The target was a bacterial hydrolase, or possibly a single domain of one. Its binding site was formed largely by loops and neighbouring stretches of helix, where aromatic and aliphatic side chains lay among charged ones.

Target sequence: MFRISKEDTALIVIDVQEKLIPAMDPKVYERIRNNIIKLIKSFKIIGSPVLVTQQYTKGLGGTVKEITEEAGEEFFEKVTFSCCGEKAFIERLKNEGVKNLILVGMETHVCVLQTAVDLIENGFNVHVVADSVCSRAKFNWEIGLRFMEKAGAVVTVSETVLFQLLGAAGTPEFKEVSKLIK

The starting design was a minibinder of 74 residues: SGLSESAKQEIQAGLYAYQLHEKSKETLEDHKEDMRDYFEEHGITIQQFFDFAKDELGWSEDEIRRLIKDVFGQ

Predicted structure:
């Protein structure tokens, strides 16, 4: 499934946590953070769900403030690398009635990858946002994306996701979201 | 190893965090204390950890001994 609509699509923000970030290249993190914030704001405007996960917070810290300010403070807690290790996460996706899952966050080749594979095996369509995921090393980011594509994920970019959800130009949602894209 | 599945998951997350903290002595010491507290609270022995890391996680004995010395002082 390559097409997405606001009625069947959710954004999943994976493990963007205070103590993970110092291990990332700061310029890379700044870019993906800004893209993630634009996606969160846009999904709120469009009316599509945003779900946030965090892992092992005693060792990795909580979700960063820039994200909680935009997405709220409801989190899916896990110690597993895959978000699907928590039954409540899978149950929430089914209850939302979503078919298409847009993955952003870190690390591309660890939590994002393992979540993507599990979601595909559970019958969801997965889109991984290449300019909104990161790893400690660029090579692991590259291999992680290729792995997920081979597994059946669509590799996309943040702007493509937003234009697919907006549909026609001239709607109030289009006007609001286009201000964020600029 | 004799470890529950939840203990194995917690240990793996803890090892991932340890690797991330290695470059920051301030955050590493807090994390080491959390690891020690978890083992004590759940009755996890150093030998159980050694066996798990070697036999299931594939770590070298030298790596395991260095971590045990760094975290537990042994």
């Amino acid at each position: 499934m390559f097409r997405i609509s606001k009625e069947d699509t959710a954004l999943i923000v994976i493990d963007v946590q205070e103590k993970l970030i110092p291990a990332m290249d700061p310029k890379v993190y700044e870019r993906i953070r800004n893209n993630i914030i634009k996606l969160i704001k846009s999904f709120k405007i469009i009316g599509s769900p945003v779900l946030v996960t965090q892992q092992y917070t005693k060792g990795l810290g909580g979700t960063v403030k820039e994200i909680t300010e935009e997405a709220g403070e409801e989190f899916f807690e896990k110690v597993t690398f895959s978000c699907c290790g928590e039954k409540a996460f899978i149950e929430r996706l089914k209850n939302e009635g979503v078919k298409n899952l847009i993955l952003v966050g870190m690390e591309t080749h660890v939590c994002v990858l393992q979540t993507a594979v599990d979601l595909i095996e559970n019958g969801f369509n997965v889109h991984v946002v290449a300019d909104s995921v990161c790893s400690r090393a660029k090579f692991n980011w590259e291999i992680g994306l290729r792995f997920m594509e081979k597994a059946g994920a669509v590799v996309t970019v943040s702007e493509t996701v937003l234009f697919q959800l907006l549909g026609a130009a001239g709607t109030p949602e289009f006007k609001e979201v286009s201000k964020l894209i600029k | 190893s004799g470890l529950s599945e939840s203990a194995k998951q917690e240990i793996q997350a803890g090892l991932y965090a340890y690797q991330l903290h290695e470059k920051s002595k301030e955050t590493l010491e807090d994390h080491k204390e959390d690891m020690r507290d978890y083992f004590e609270e759940h009755g996890i022995t150093i030998q159980q950890f050694f066996d798990f890391a070697k036999d299931e996680l594939g770590w070298s004995e030298d790596e395991i001994r260095r971590l045990i010395k760094d975290v537990f002082g042994q």

Helix 1 of the binder ran across the target's Leu20, Tyr56, Leu60 and Phe81 and reached its charged Lys19, Lys58, Glu107 and Arg136, while helix 2 met target Tyr56. All structures and binding effects described here were computed rather than measured. Each step made one replacement in the template, the best design up to that point, and was judged against it.

## Step 1: Asp34 to isoleucine

With D34I, in helix 2, predicted binding was greatly improved. The aspartate had only grazed target Lys58, despite their opposite charges, whereas isoleucine settled against it. A lysine carries its charge at the end of a hydrocarbon chain, and that chain probably offered a good surface for a nonpolar partner. The variant became the template.

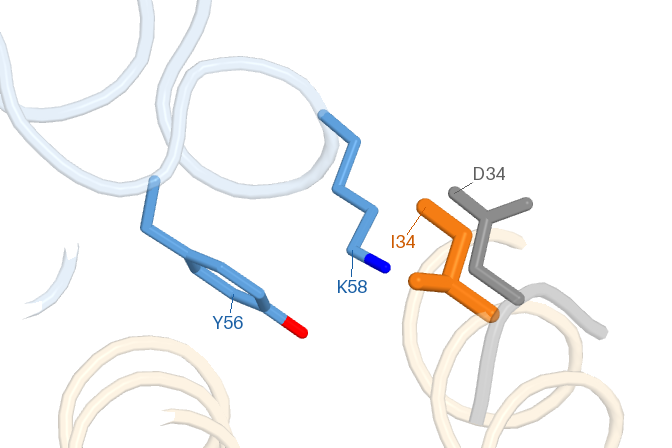
D34I beside target Tyr56 and Lys58, with the old side chain in gray, the new one in orange and the target's residues in blue. Each close-up shows one of several predicted models, with close polar atoms joined by dashes; a bond that most other predictions lack is treated as absent in the text.

## Step 2: Leu20 to valine

The replacement L20V, in helix 1, was predicted to boost binding and was carried forward. The binder's leucine had touched the target's Leu20 and Arg136. Valine kept the leucine contact and exchanged Arg136 for target Leu60, while binder Ala13 came against target Val79. A side chain branched close to the backbone may have fitted this nonpolar patch better.

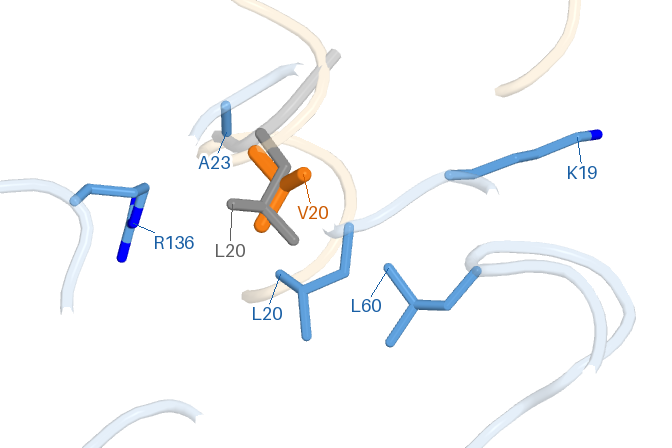
L20V among target Lys19, Leu20, Ala23, Leu60 and Arg136.

## Step 3: Thr27 to leucine

T27L gave a better predicted binder. Threonine at this helix 2 position had made no lasting contact with the target, but leucine reached target Lys19 and Pro22. Covering the lysine chain and proline ring apparently outweighed the loss of the recent contacts of binder Ala13 and Val20 with target Val79 and Leu60, respectively. Leu27 joined Ile34 and Val20 in the template.

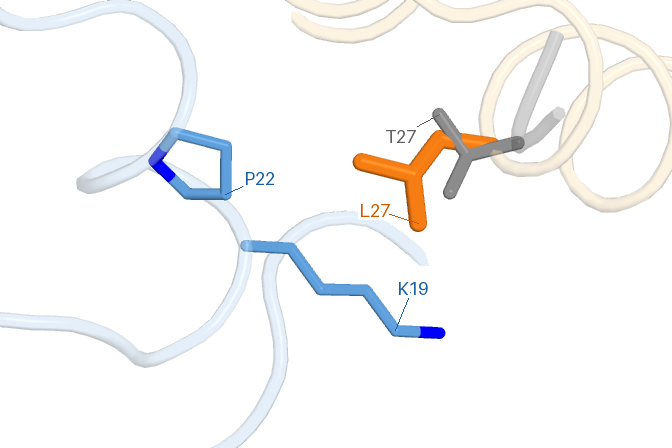
T27L next to target Lys19 and Pro22.

## Step 4: Ala13 to threonine

Predicted binding was reduced by A13T, in helix 1. Alanine had rested against target Tyr56, and threonine preserved that contact while adding a hydrogen bond to the backbone of target Val79. The bond presumably did not repay the cost of fitting a larger, polar group into a close space. The template kept Ala13.

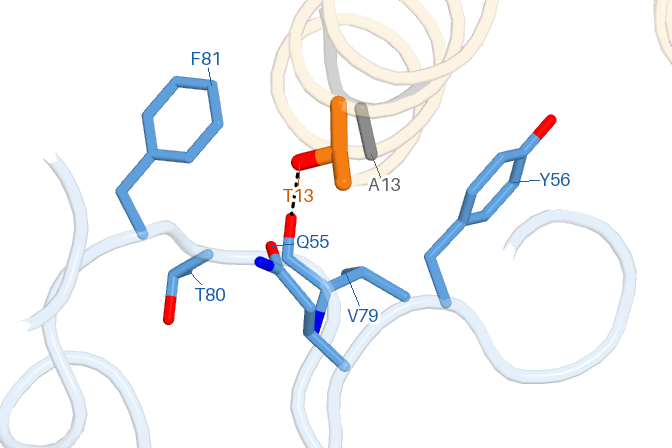
A13T with target Gln55, Tyr56, Val79, Thr80 and Phe81.

## Step 5: Ala17 to glutamine

A17Q made a much poorer predicted binder and was set aside. One turn along the helix from Ala13, the methyl group of Ala17 had nestled against target Tyr56 and Leu60. With glutamine, the binder could not be placed reliably on the target, which suggested that there was too little room for a long polar side chain.

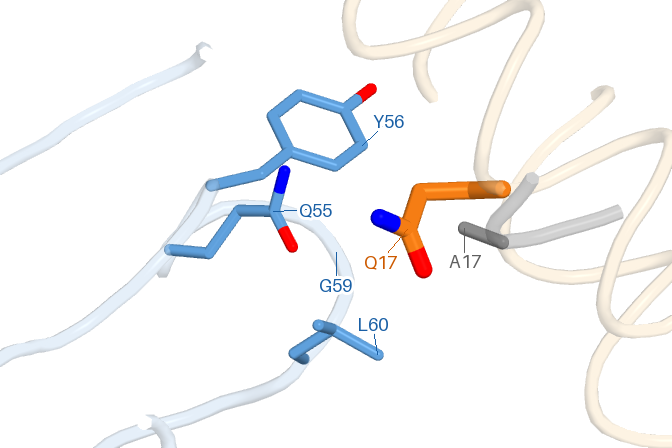
A17Q near target Gln55, Tyr56, Gly59 and Leu60.

## Step 6: Glu10 to tyrosine

After E10Y, in helix 1, predicted binding was essentially unchanged. Glutamate had leaned on target Tyr56 and formed a salt bridge with Lys58. Tyrosine gave up the bridge but touched target Val79 as well as Tyr56. Binder Ala13 also met Val79, and binder His31 formed a hydrogen bond to Tyr56. Gains and losses seemed to cancel, and Glu10 was retained.

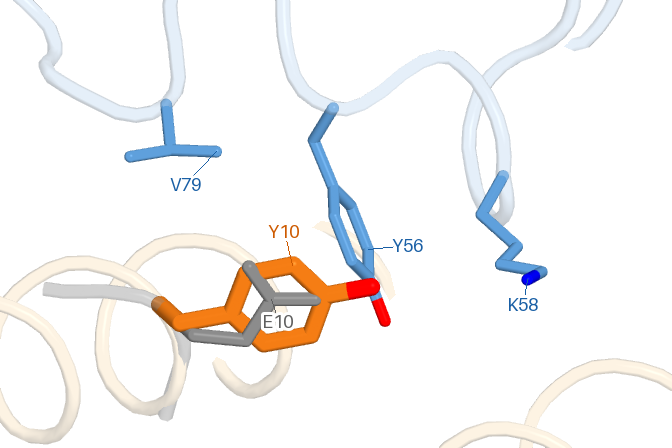
E10Y alongside target Tyr56, Lys58 and Val79.

## Step 7: Tyr16 to arginine

Y16R, in helix 1, was predicted to diminish binding sharply. The tyrosine had lain among target Leu20, Leu60, Phe81 and Val110 and formed a hydrogen bond to Glu107. The arginine variant had no dependable bound arrangement and was dropped. Although arginine can pair with glutamate, its flexible, charged side chain was probably a poor substitute for a ring in such hydrophobic surroundings.

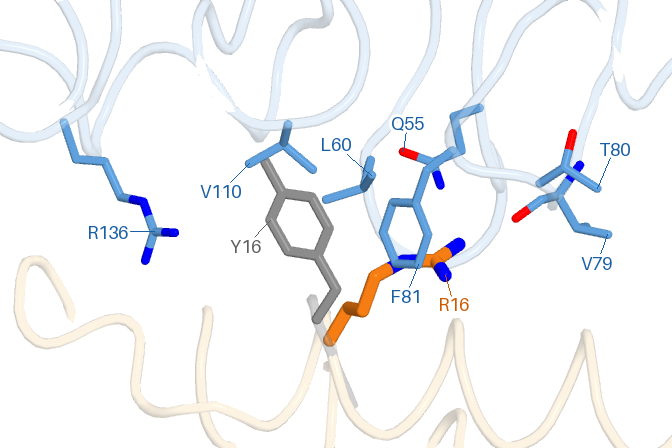
Y16R, superimposed on the template's pose, with target residues including Leu60, Phe81, Val110 and Arg136.

## Step 8: Ala13 to glutamine

The A13Q variant was a poorer predicted binder than the template, which stayed as it was. Where alanine had touched only target Tyr56, glutamine also reached Val79 and Phe81, and it formed hydrogen bonds to target Gln55 and the backbone of Val79 and Thr80. As with threonine, the added contacts may have come at the price of crowding and of stripping water from a polar group.

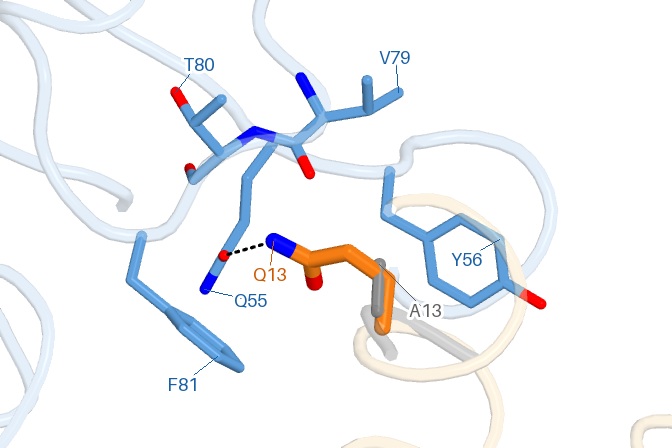
A13Q amid target Gln55, Tyr56, Val79, Thr80 and Phe81.

## Step 9: Val20 to isoleucine

V20I left predicted binding about the same, so valine remained. Isoleucine held the contact with target Leu20 and recovered the one with Arg136 that the binder's original leucine had made. That contact therefore did not explain the ranking. The feature that valine and isoleucine shared, and leucine lacked, was branching at the beta carbon, so shape may have mattered more than size.

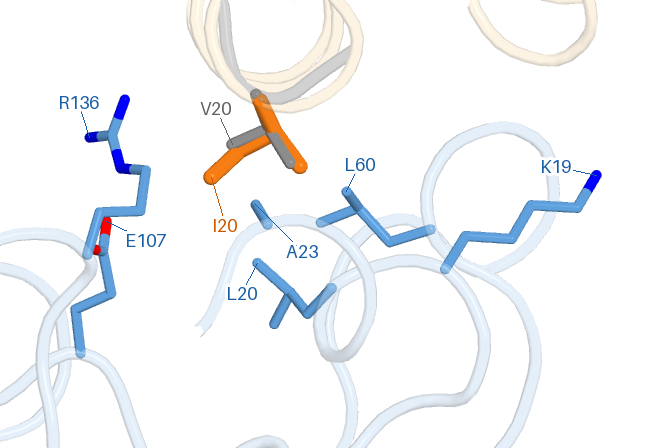
V20I with nearby target residues, including Leu20, Leu60, Glu107 and Arg136.

## Step 10: Ala13 to arginine

With A13R, predicted binding was greatly reduced. Arginine added target Val79 to alanine's contact with Tyr56, but its neighbours suffered: binder Glu10 no longer lay against Tyr56, and binder Tyr16 lost target Leu20 and Val110. The long side chain appeared to wedge helix 1 out of its seat. The replacement was not kept.

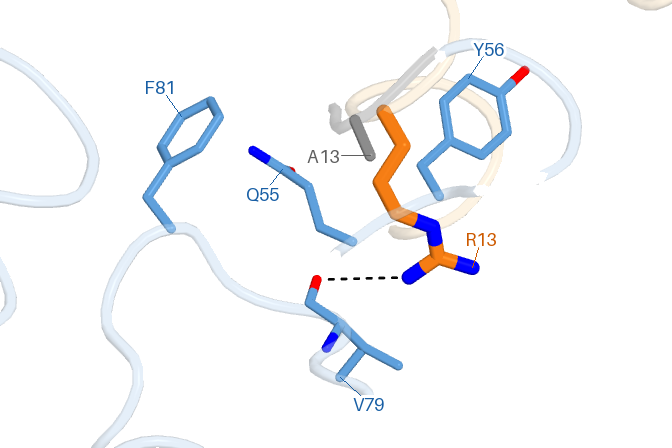
A13R beside target Gln55, Tyr56, Val79 and Phe81.

## Step 11: Tyr16 to aspartate

Y16D produced a far poorer predicted binder, and Tyr16 stayed. No trustworthy complex emerged, so any explanation rested on what tyrosine had done. Aspartate was probably too short and polar to fill the space among target Leu20, Leu60, Phe81 and Val110. It would also have brought a negative charge toward target Glu107, the tyrosine's hydrogen-bond partner.

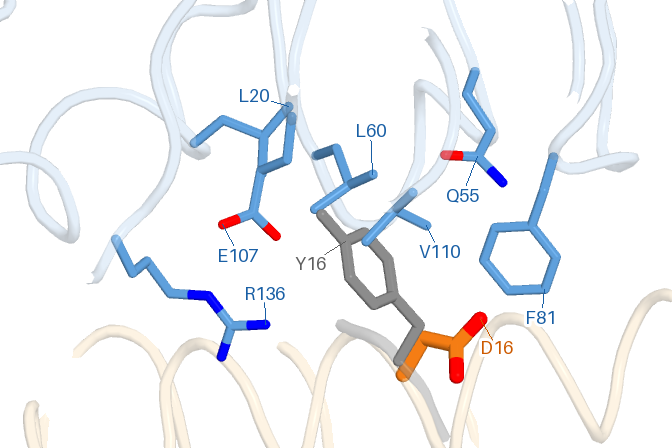
Y16D, laid onto the template's pose, with target residues including Leu20, Leu60, Phe81, Glu107 and Val110.

## Step 12: Ala17 to proline

The replacement A17P was predicted to diminish binding severely and was discarded. Alanine had fitted against target Tyr56 and Leu60, whereas the position of the proline variant on the target was uncertain. Proline lacks the amide hydrogen needed within a helix, and its ring is bulkier than a methyl group, so it may have both distorted helix 1 and crowded the site.

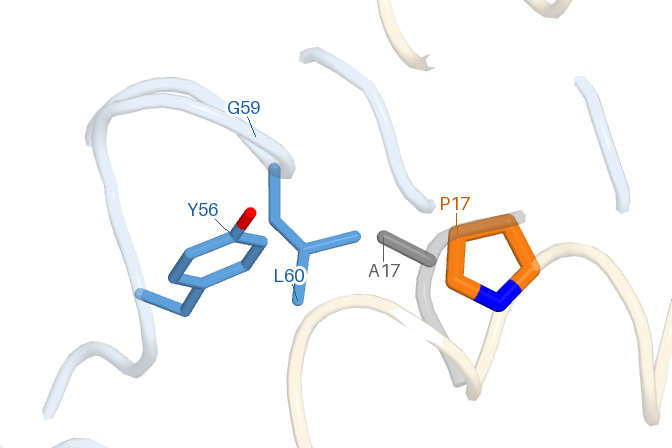
A17P, overlaid on the template's pose, with target Tyr56, Gly59 and Leu60.

## Step 13: His31 to valine

H31V, in helix 2, reduced predicted binding. Histidine had lain against target Tyr56, while valine merely brushed Gly59. Binder Leu27 also lost target Pro22, although binder Ala13 gained target Val79. The histidine ring probably gave Tyr56 a flat partner and helped to position helix 2. The template kept His31.

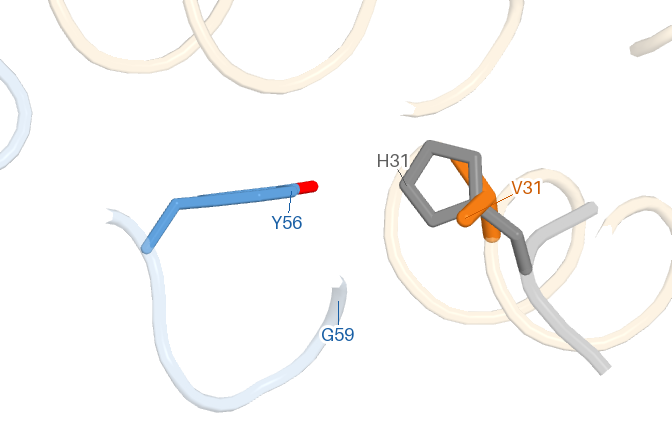
H31V near target Tyr56 and Gly59.

## Step 14: Ala13 to tyrosine

Predicted binding was much reduced by A13Y, which was not adopted. Tyrosine spread beyond target Tyr56 to Gln55, Val79, Thr80 and Phe81, with a hydrogen bond to the Thr80 backbone. Yet the losses seen with arginine recurred: binder Glu10 parted from target Tyr56, and binder Tyr16 from target Leu20 and Val110. A bulky residue here seemed to make its own contacts at the expense of more valuable ones.

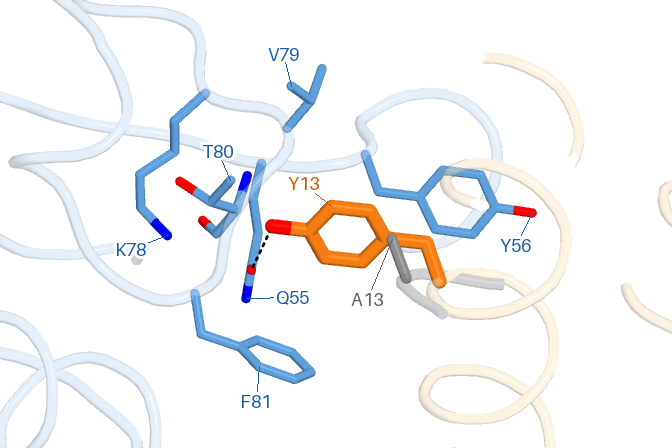
A13Y among target Gln55, Tyr56, Lys78, Val79, Thr80 and Phe81.

## Step 15: Leu27 to tyrosine

L27Y made no appreciable difference to predicted binding. Tyrosine stayed against target Lys19 but lacked leucine's contact with Pro22. Meanwhile, binder Val20 and Lys23 both reached target Arg136, and Lys23 formed a hydrogen bond to its backbone. These gains may have offset the loss, with either large side chain able to cover Lys19. Leucine remained in the template.

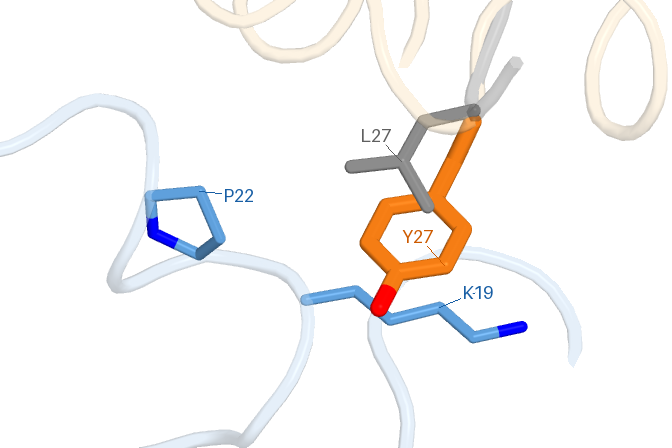
L27Y beside target Lys19 and Pro22.

## Step 16: Gln19 to glycine

The Q19G variant was about as good a predicted binder as the template. The glutamine, in helix 1, had rested on target Arg136, and glycine instead formed a hydrogen bond to that residue through its own backbone. The side chain thus appeared dispensable, even though glycine generally destabilizes helices. With no clear gain, Gln19 was retained.

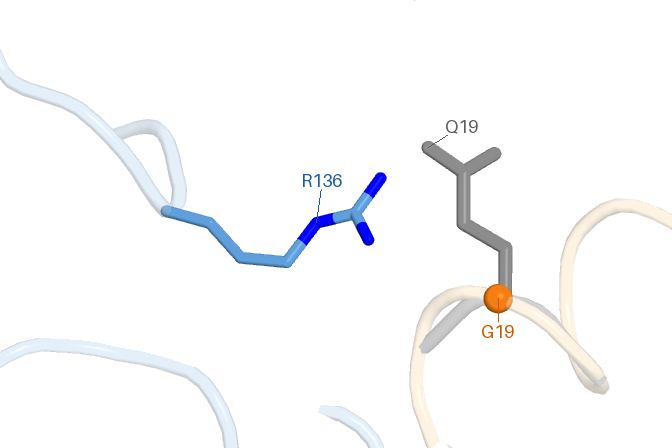
Q19G next to target Arg136.

## Step 17: His31 to arginine

H31R was predicted to diminish binding greatly and was set aside. Like valine, arginine lost target Tyr56, and it lay against Gly59 instead. The hydrogen bond from binder His21 moved from the backbone of target Gly59 to that of Lys19, and binder Val20 gained target Arg136. This rearrangement, perhaps together with a positive charge near target Lys58, could explain why arginine fared so poorly.

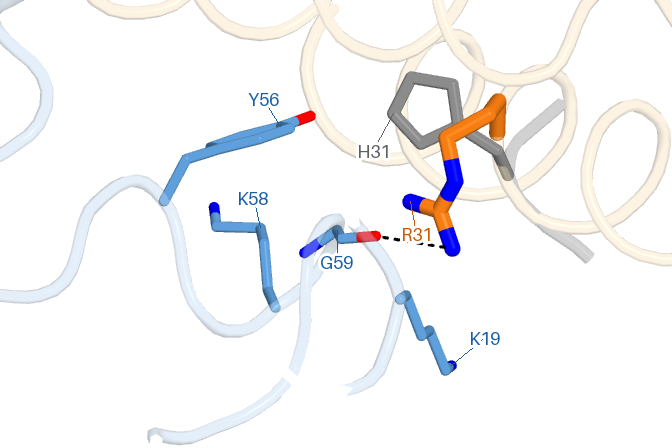
H31R with target Lys19, Tyr56, Lys58 and Gly59.

## Step 18: Ala7 to leucine

With A7L, predicted binding was effectively unchanged. Neither residue at this early position in helix 1 made a persistent contact with the target, so the extra nonpolar surface presumably had nothing to cover. Binder Tyr16 lost its contact with target Leu20, without evident cost. Ala7 was kept.

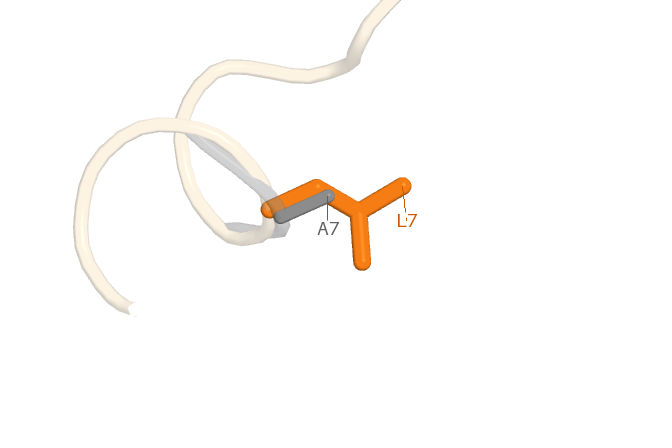
A7L, with no target residue close enough to be drawn.

## The resulting design and the target's preferences

The best design was the template established in step 3, carrying D34I, L20V and T27L. It was a far better predicted binder than the starting design, and its interface was modelled with confidence.

Final sequence: SGLSESAKQEIQAGLYAYQVHEKSKELLEDHKEIMRDYFEEHGITIQQFFDFAKDELGWSEDEIRRLIKDVFGQ

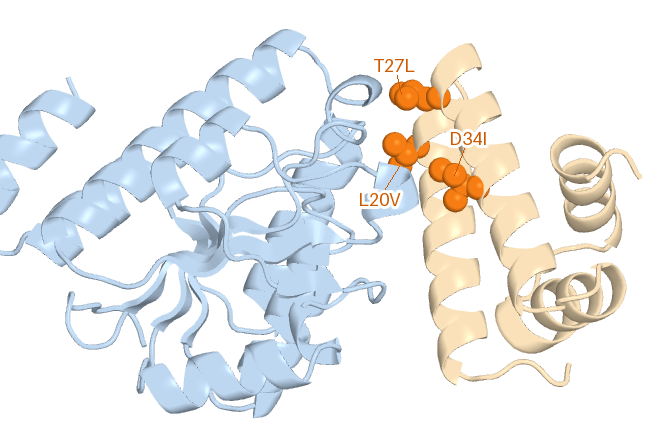
The whole final complex, with the target in pale blue, the binder in pale orange and the side chains that differ from the start as orange spheres.

On helix 1, the predictions favored an aromatic anchor flanked by small residues. Binder Tyr16 lay among target Leu20, Leu60, Phe81 and Val110 and formed a hydrogen bond to Glu107, while binder Ala13 and Ala17 sat close against target Tyr56. Position 20 did best with a beta-branched hydrophobic residue, either valine or isoleucine. Binder Gln9 and His21 also contacted the target but were never varied.

On helix 2, they favored histidine at position 31 against target Tyr56, and side chains with ample nonpolar surface against the target's lysines: isoleucine at 34 for Lys58, and leucine or tyrosine at 27 for Lys19. Elsewhere, binder positions 7, 10 and 19 each tolerated the one replacement tried.

The changes to avoid, by these predictions, were a charged residue in place of Tyr16, larger side chains at 13 or 17, proline at 17, and replacements of His31 that gave up target Tyr56. At position 13 especially, the predictions favored a small side chain even when a larger one offered additional contacts and hydrogen bonds.